# Changing a minibinder against a DUF2384 protein

The target is a DUF2384 domain-containing protein from a Myxococcales bacterium.

Target sequence: MATASAADLYHETYRLLGGVKTLKTRRRTPDAWVSLIRRGFRPSTLTAIADNTGVPVKSLLELISLPERTWARKSKKDEALSLPQSDRLYRIARAVARATEVFERRETAVDWLRTPNRALSGATPFAILDTEVGEEQVRTLLGRIEYGVYT

Starting binder: VKLNPRERAEDALAALGLLQFYLRREFERNPRSRGLSAAELAEIARRFPGLSKREFDATARQALREVRAEMQ

Predicted structure:
Amino acid sequence: MATASAADLYHETYRLLGGVKTLKTRRRTPDAWVSLIRRGFRPSTLTAIADNTGVPVKSLLELISLPERTWARKSKKDEALSLPQSDRLYRIARAVARATEVFERRETAVDWLRTPNRALSGATPFAILDTEVGEEQVRTLLGRIEYGVYT
Amino acid sequence: VKLNPRERAEDALAALGLLQFYLRREFERNPRSRGLSAAELAEIARRFPGLSKREFDATARQALREVRAEMQ
């Protein structure tokens, strides 16, 4: 059983992505997230994730397939990230929020997300968030760790 | 109570991964460590009530062997 509601997960995800100052909206509903992701997050969203999770900017760039030179240009010009890059950042933030519920400490949760895992065929949880199937694998694994199959 | 062999195998694999995660952190903190304490192992075991004590202990020994092999 989850210890927090879906609304709490959306709220923590919103906070990790920089809140109203970065996202320019107070809405945290699924339809609002779809709209934000389709428009593309501002570069400051990536910086906010880095600051709030402790994941280095360079690591985030690799996870969302954004070359450093392109990042520098987009950051300077305040140019929106692509839809795939924005979706990937959203999934990263949501995974951190969810893992923090399971491990109860953000540092431990982030460390777990960055660590190769035998239950994921040696991939890190962060690395397989590039697909919905991979995200479901991570969500299922976190559920097993939190509750066990027989509870 | 479920006794599905697939679910038990998935639990064992999840436990292996979690044990390895904590073991790596322990060895980073103290390279001379002998592994996780009995209390730490018991805490992890409680997340996997579907594994018998024998199964969990075997998984923990496997985790230790593999992490040590990685770090040599």
């Amino acid at each position: 059983m989850a210890t927090a509601s879906a609304a709490d997960l959306y709220h923590e995800t919103y906070r990790l992505l920089g809140g109203v100052k970065t996202l320019k909206t107070r809405r945290r509903t699924p339809d609002a997230w779809v709209s934000l992701i389709r428009r593309g997050f501002r570069p400051s969203t990536l910086t906010a994730i880095a600051d709030n999770t402790g994941v280095p900017v360079k690591s985030l760039l690799e996870l969302i397939s954004l070359p450093e030179r392109t990042w520098a240009r987009k950051s300077k010009k305040d140019e929106a990230l692509s839809l795939p890059q924005s979706d990937r950042l959203y999934r990263i933030a949501r995974a951190v929020a969810r893992a923090t519920e399971v491990f109860e400490r953000r540092e431990t949760a982030v460390d777990w997300l960055r660590t190769p895992n035998r239950a994921l065929s040696g991939a890190t949880p962060f690395a397989i968030l590039d697909t919905e199937v991979g995200e479901e694998q991570v969500r299922t694994l976190l559920g097993r760790i939190e509750y066990g199959v027989y509870t | 109570v479920k006794l599905n062999p697939r679910e038990r195998a998935e639990d064992a694999l999840a436990a292996l991964g979690l044990l390895q995660f904590y073991l790596r952190r322990e060895f980073e903190r103290n390279p001379r460590s002998r592994g996780l304490s009995a209390a730490e192992l018991a805490e992890i075991a409680r997340r996997f009530p579907g594994l018998s004590k024998r199964e969990f202990d075997a998984t923990a020994r496997q985790a230790l062997r593999e992490v040590r092999a990685e770090m040599q």

All structures and binding outcomes here are computer predictions, not measurements.

## E7→S

Is binding lower or higher after E7→S?

Neither; predicted binding is essentially the same. E7, in the binder's first helix, rests against target V149, while the shorter serine makes no lasting contact. That contact seems dispensable, and the starting design remains the parent.

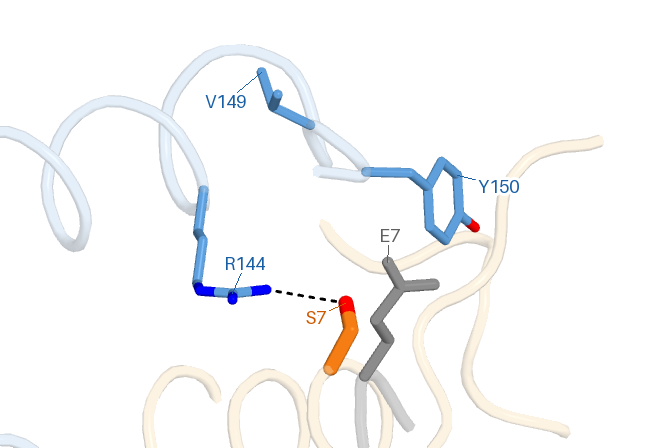
E7→S beside target R144, V149 and Y150, with the old side chain gray, the new one orange and target residues blue. Dashes in these pictures mark polar contacts in a single prediction; the text follows the consensus of the predictions, so the two can differ.

## E10→W + Y22→L

Which binds more strongly, the parent or the candidate with E10→W + Y22→L?

They look equivalent in the model, so the parent stays. In helix 1, tryptophan trades E10's salt bridge to target R144 for packing against target A119, T140, L141 and R144, plus a hydrogen bond to A119's backbone. Leucine loses Y22's contact with target F103. Gains and losses may cancel.

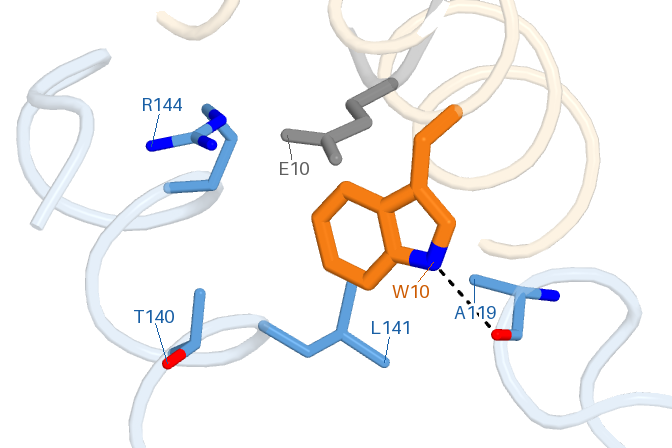
E10→W with target A119, T140, L141 and R144.

## F21→S + R25→Y

After F21→S + R25→Y, does the binder hold the target more or less avidly?

Far less avidly, the model suggests, and it finds no convincing bound arrangement. In the parent's first helix, F21 nestles against target T108, D111, W112 and T115, and R25 pairs with target D111. Serine lacks the ring's bulk and tyrosine lacks the charge; either loss could be responsible.

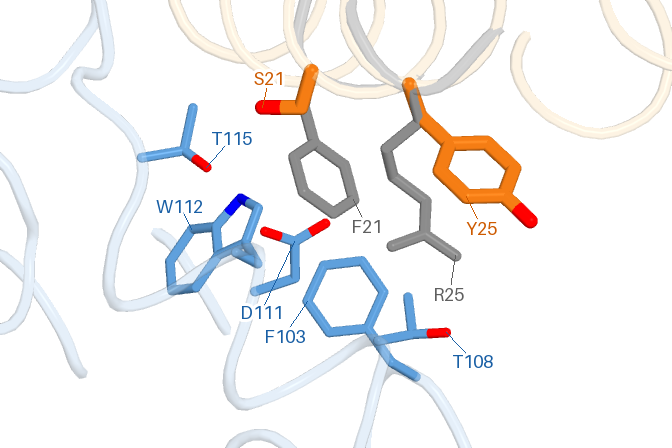
F21→S + R25→Y laid onto the parent's pose, with target F103, T108, D111, W112 and T115.

## R24→Q + A58→R

Does R24→Q + A58→R lower or raise binding?

Predicted binding rises, and this candidate becomes the parent. R24 in helix 1 hydrogen-bonds to the backbone of target P116, whereas glutamine only brushes target T115. Position 58, in helix 3, has no stable target contact before or after. The contacts do not explain the gain.

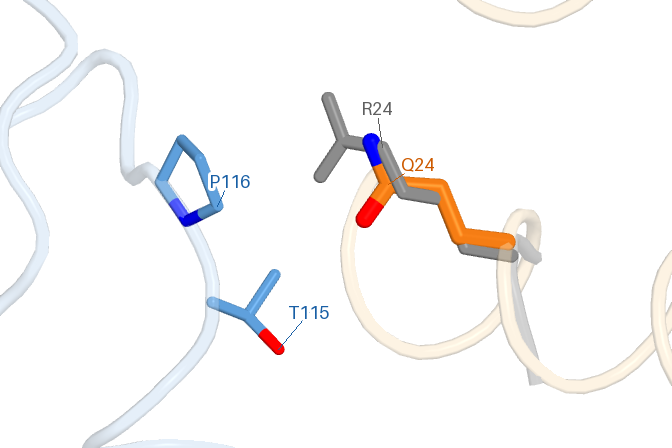
R24→Q with target T115 and P116.

## L16→A + E66→D

How does L16→A + E66→D rank against the parent?

The parent is predicted to bind more strongly. Alanine in helix 1 loses L16's packing against target R118, while aspartate in helix 3 preserves E66's salt bridge to that arginine. Binder A14 picks up a contact with target R144. The lost leucine packing is a plausible cause, though the shorter acid may also matter.

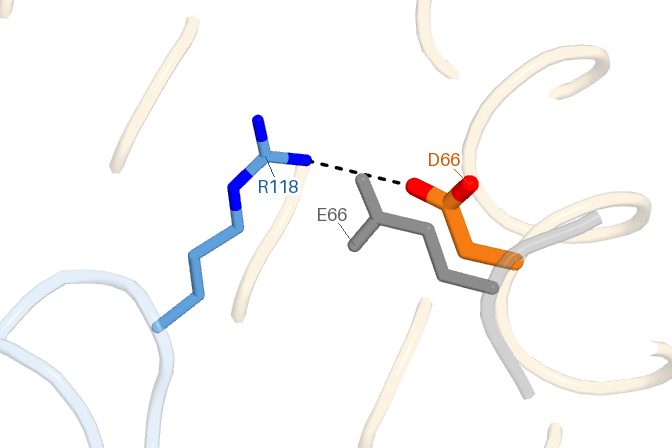
E66→D with target R118.

## L13→E

With L13→E, is binding more or less avid?

Much less avid, by prediction. L13, in helix 1, lies against target R118 and A119. Glutamate forms a salt bridge to R118 but gives up that packing, which suggests that a charge pair cannot replace nonpolar contact here.

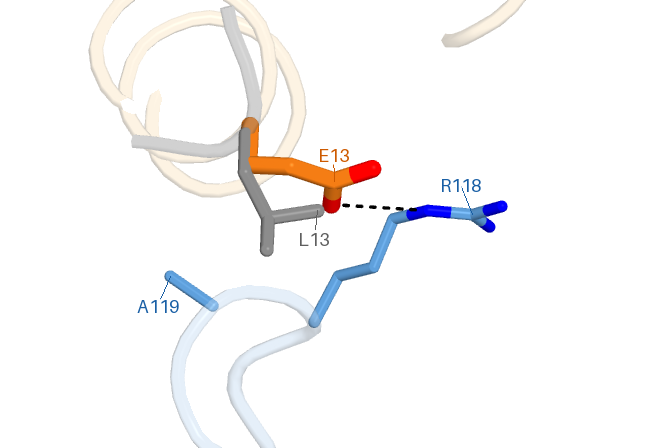
L13→E with target R118 and A119.

## R46→Y

Is binding lower or higher after R46→Y?

Computed binding is far lower, with no reliable placement on the target. R46, in helix 2, only grazes target G148 and T151 in the parent, so its contacts do not account for such a large drop.

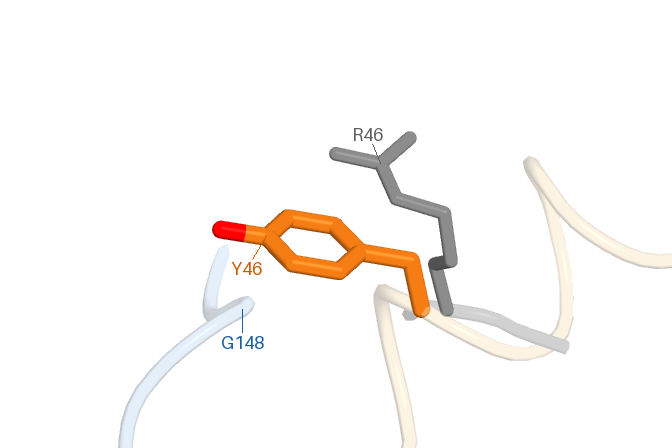
R46→Y with target G148.

## L13→F

Which holds the target more strongly, L13→F or the parent?

The parent, by a wide predicted margin. Phenylalanine keeps the leucine's contact with target A119 but loses the one with target R118. Since both an acid and an aromatic ring fare badly, the site probably depends on leucine's shape as well as its nonpolar character.

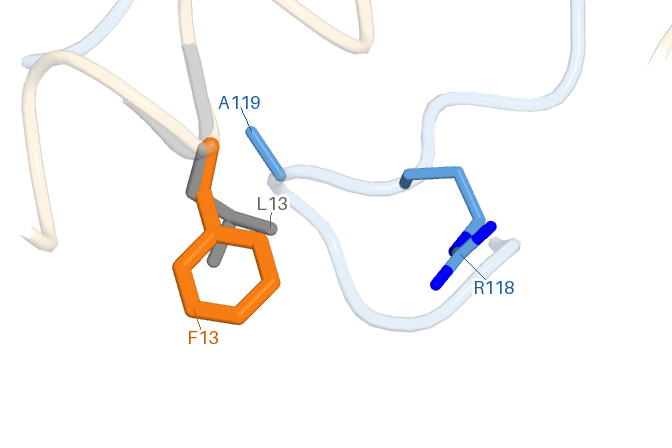
L13→F with target R118 and A119.

## D11→L + Y22→R

After D11→L + Y22→R, does the binder attach more or less avidly?

Far less avidly in the model, which cannot settle on a complex. Leucine removes the helix 1 charge that pairs D11 with target R144, and arginine puts a charge where Y22 meets the nonpolar target F103. Either could be costly.

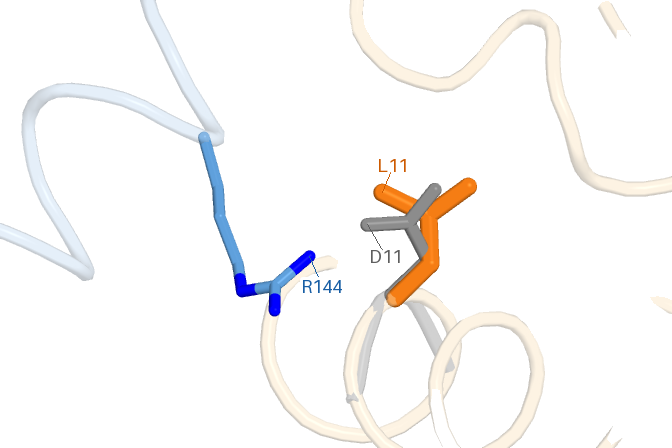
D11→L laid onto the parent's pose, with target R144.

## G17→E

Does binding fall or rise with G17→E?

Predicted binding falls steeply, leaving no trustworthy pose. G17, in helix 1, lightly touches target N117 and R118. Glycine has no side chain, so it probably lets the helix approach this target loop too closely for glutamate to fit.

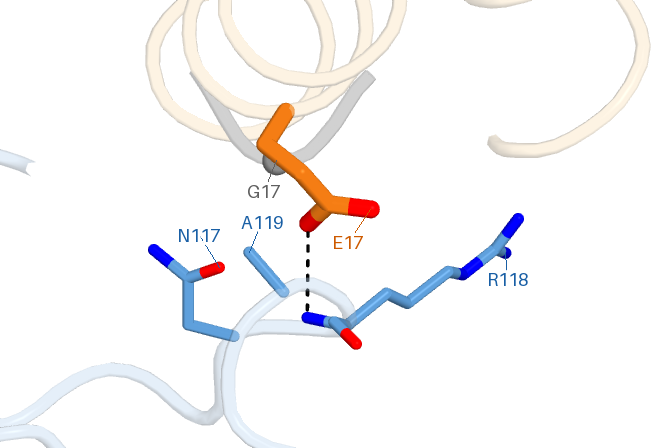
G17→E with target N117, R118 and A119.

## D11→F + F48→E

Where does D11→F + F48→E stand against the parent?

The parent is predicted to be far stronger, and the candidate has no dependable bound position. Phenylalanine cannot form D11's salt bridge to target R144. F48, in the loop after helix 2, leans on target I145, a nonpolar neighbor likely to suit glutamate poorly. The two effects cannot be separated.

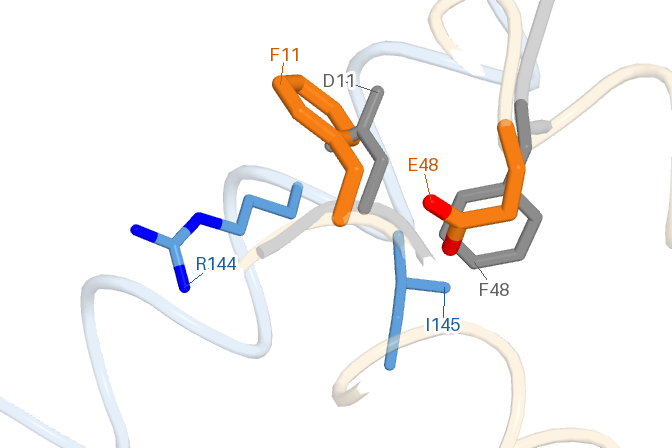
D11→F + F48→E with target R144 and I145.

## Q20→E

Does Q20→E make binding more or less avid?

More avid, the prediction indicates, and this candidate is the new parent. Q20, in helix 1, makes only glancing contact with target R118. Glutamate, similar in size but negative, forms a salt bridge with it, and binder E66 now packs against R118 too. Unlike L13→E, this adds a charge pair without sacrificing packing, which likely explains the gain.

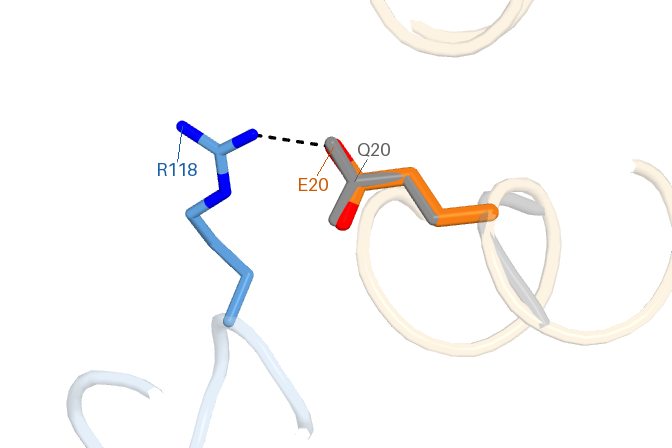
Q20→E with target R118.

## D11→E + L18→V

Is binding lower or higher after D11→E + L18→V?

Far lower in the model, with no credible docking. Glutamate keeps D11's charge but is longer, which may misalign it with target R144. Valine is shorter than L18, which contacts target F103 and I145 from helix 1. Every candidate altering D11 drops sharply, but each carries a second change, so D11's importance remains an inference.

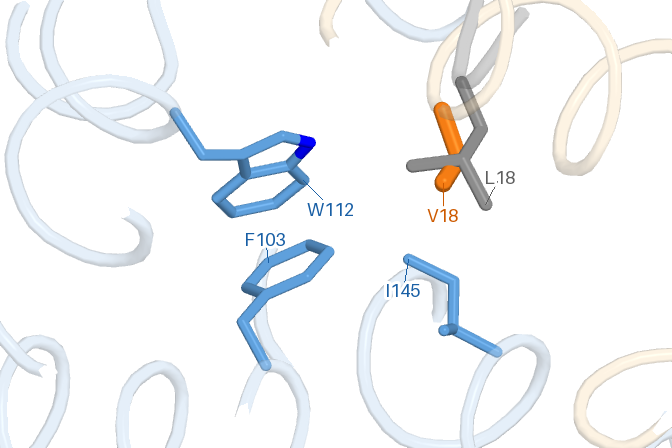
L18→V with target F103, W112 and I145.

## R25→K

Which binds more strongly, the parent or R25→K?

Neither; their predicted binding is comparable, and the parent is kept. Lysine preserves the salt bridge to target D111 while losing the arginine's packing against target T108. The positive charge appears to matter more than that extra contact.

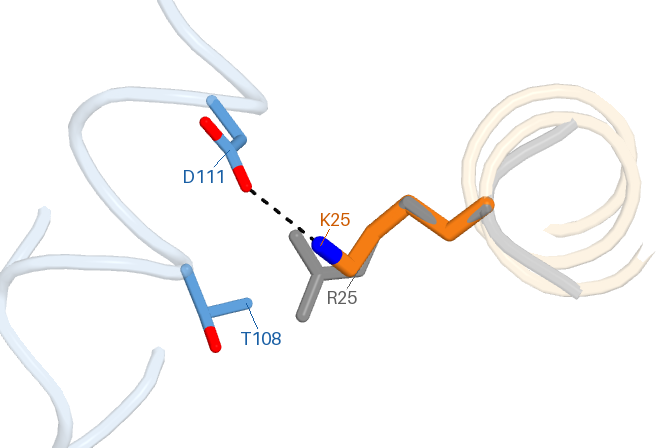
R25→K with target T108 and D111.

## E10→L + E28→R

After E10→L + E28→R, is the target bound more or less avidly?

More avidly, according to the model, and both changes pass into the new parent. Leucine still packs against target R144, and binder E7 forms a salt bridge to it in place of E10's. Further along helix 1, E28 has no persistent target contact, but arginine pairs with target D111, against which binder R25 now also packs. Either change, or both, may supply the gain.

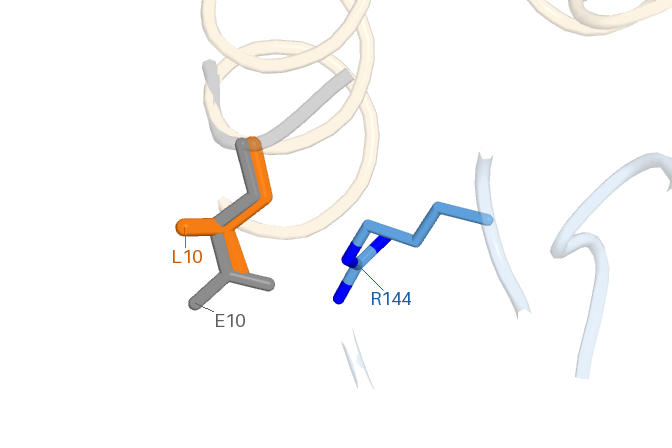
E10→L with target R144.

## L10→W

Does L10→W leave binding lower or higher?

Lower, by prediction, so leucine stays. Tryptophan packs against target A119 and L141 instead of R144, and binder E7 loses its salt bridge to R144. The earlier tryptophan candidate still touched R144 and held level, so the cost may lie in losing those contacts rather than in bulk alone.

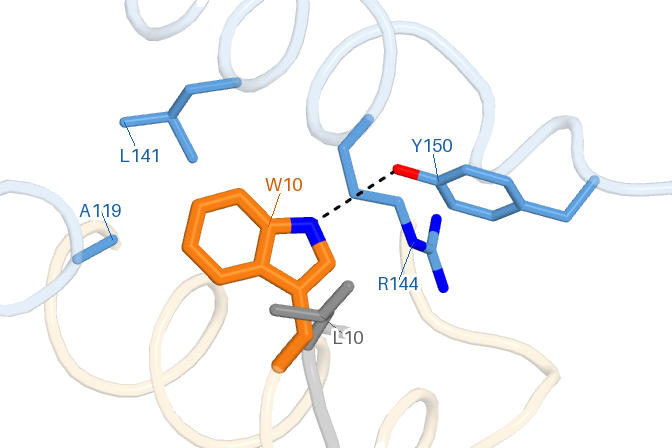
L10→W with target A119, L141, R144 and Y150.

## What does this target want from a binder?

The best design carries E10→L + Q20→E + R24→Q + E28→R + A58→R. It is predicted to bind far better than the start, with a confidently modelled interface.

Final binder: VKLNPRERALDALAALGLLEFYLQREFRRNPRSRGLSAAELAEIARRFPGLSKREFDRTARQALREVRAEMQ

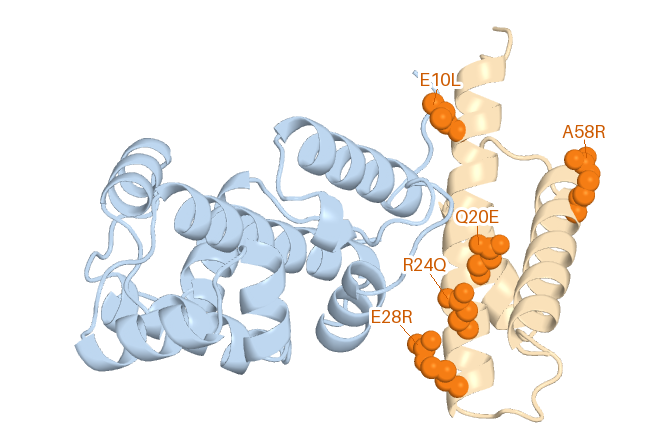
The final complex, with the target pale blue, the binder pale orange and side chains that differ from the start as orange spheres.

The predictions favor a closely fitting, largely nonpolar face on helix 1. Binder L13 and L16 lie against target R118, L10 against target R144, L18 against target F103 and I145, and F21 against the target patch around W112. From helix 2 and the following loop, binder R47 and F48 also meet target I145. Of these positions, single changes make the strongest case for leucine at 13.

Around that face, the predictions favor complementary charges: binder acids at 7 and 11 for target R144, acids at 20 and 66 for target R118, and bases at 25 and 28 for target D111. Lysine serves about as well as arginine at 25.

They disfavor glutamate or phenylalanine at binder position 13, glutamate in place of G17, tyrosine in place of R46 and tryptophan in place of L10. Paired changes also suggest caution at binder D11, L16, L18, F21 and F48. A new salt bridge looks most useful when the existing packing survives.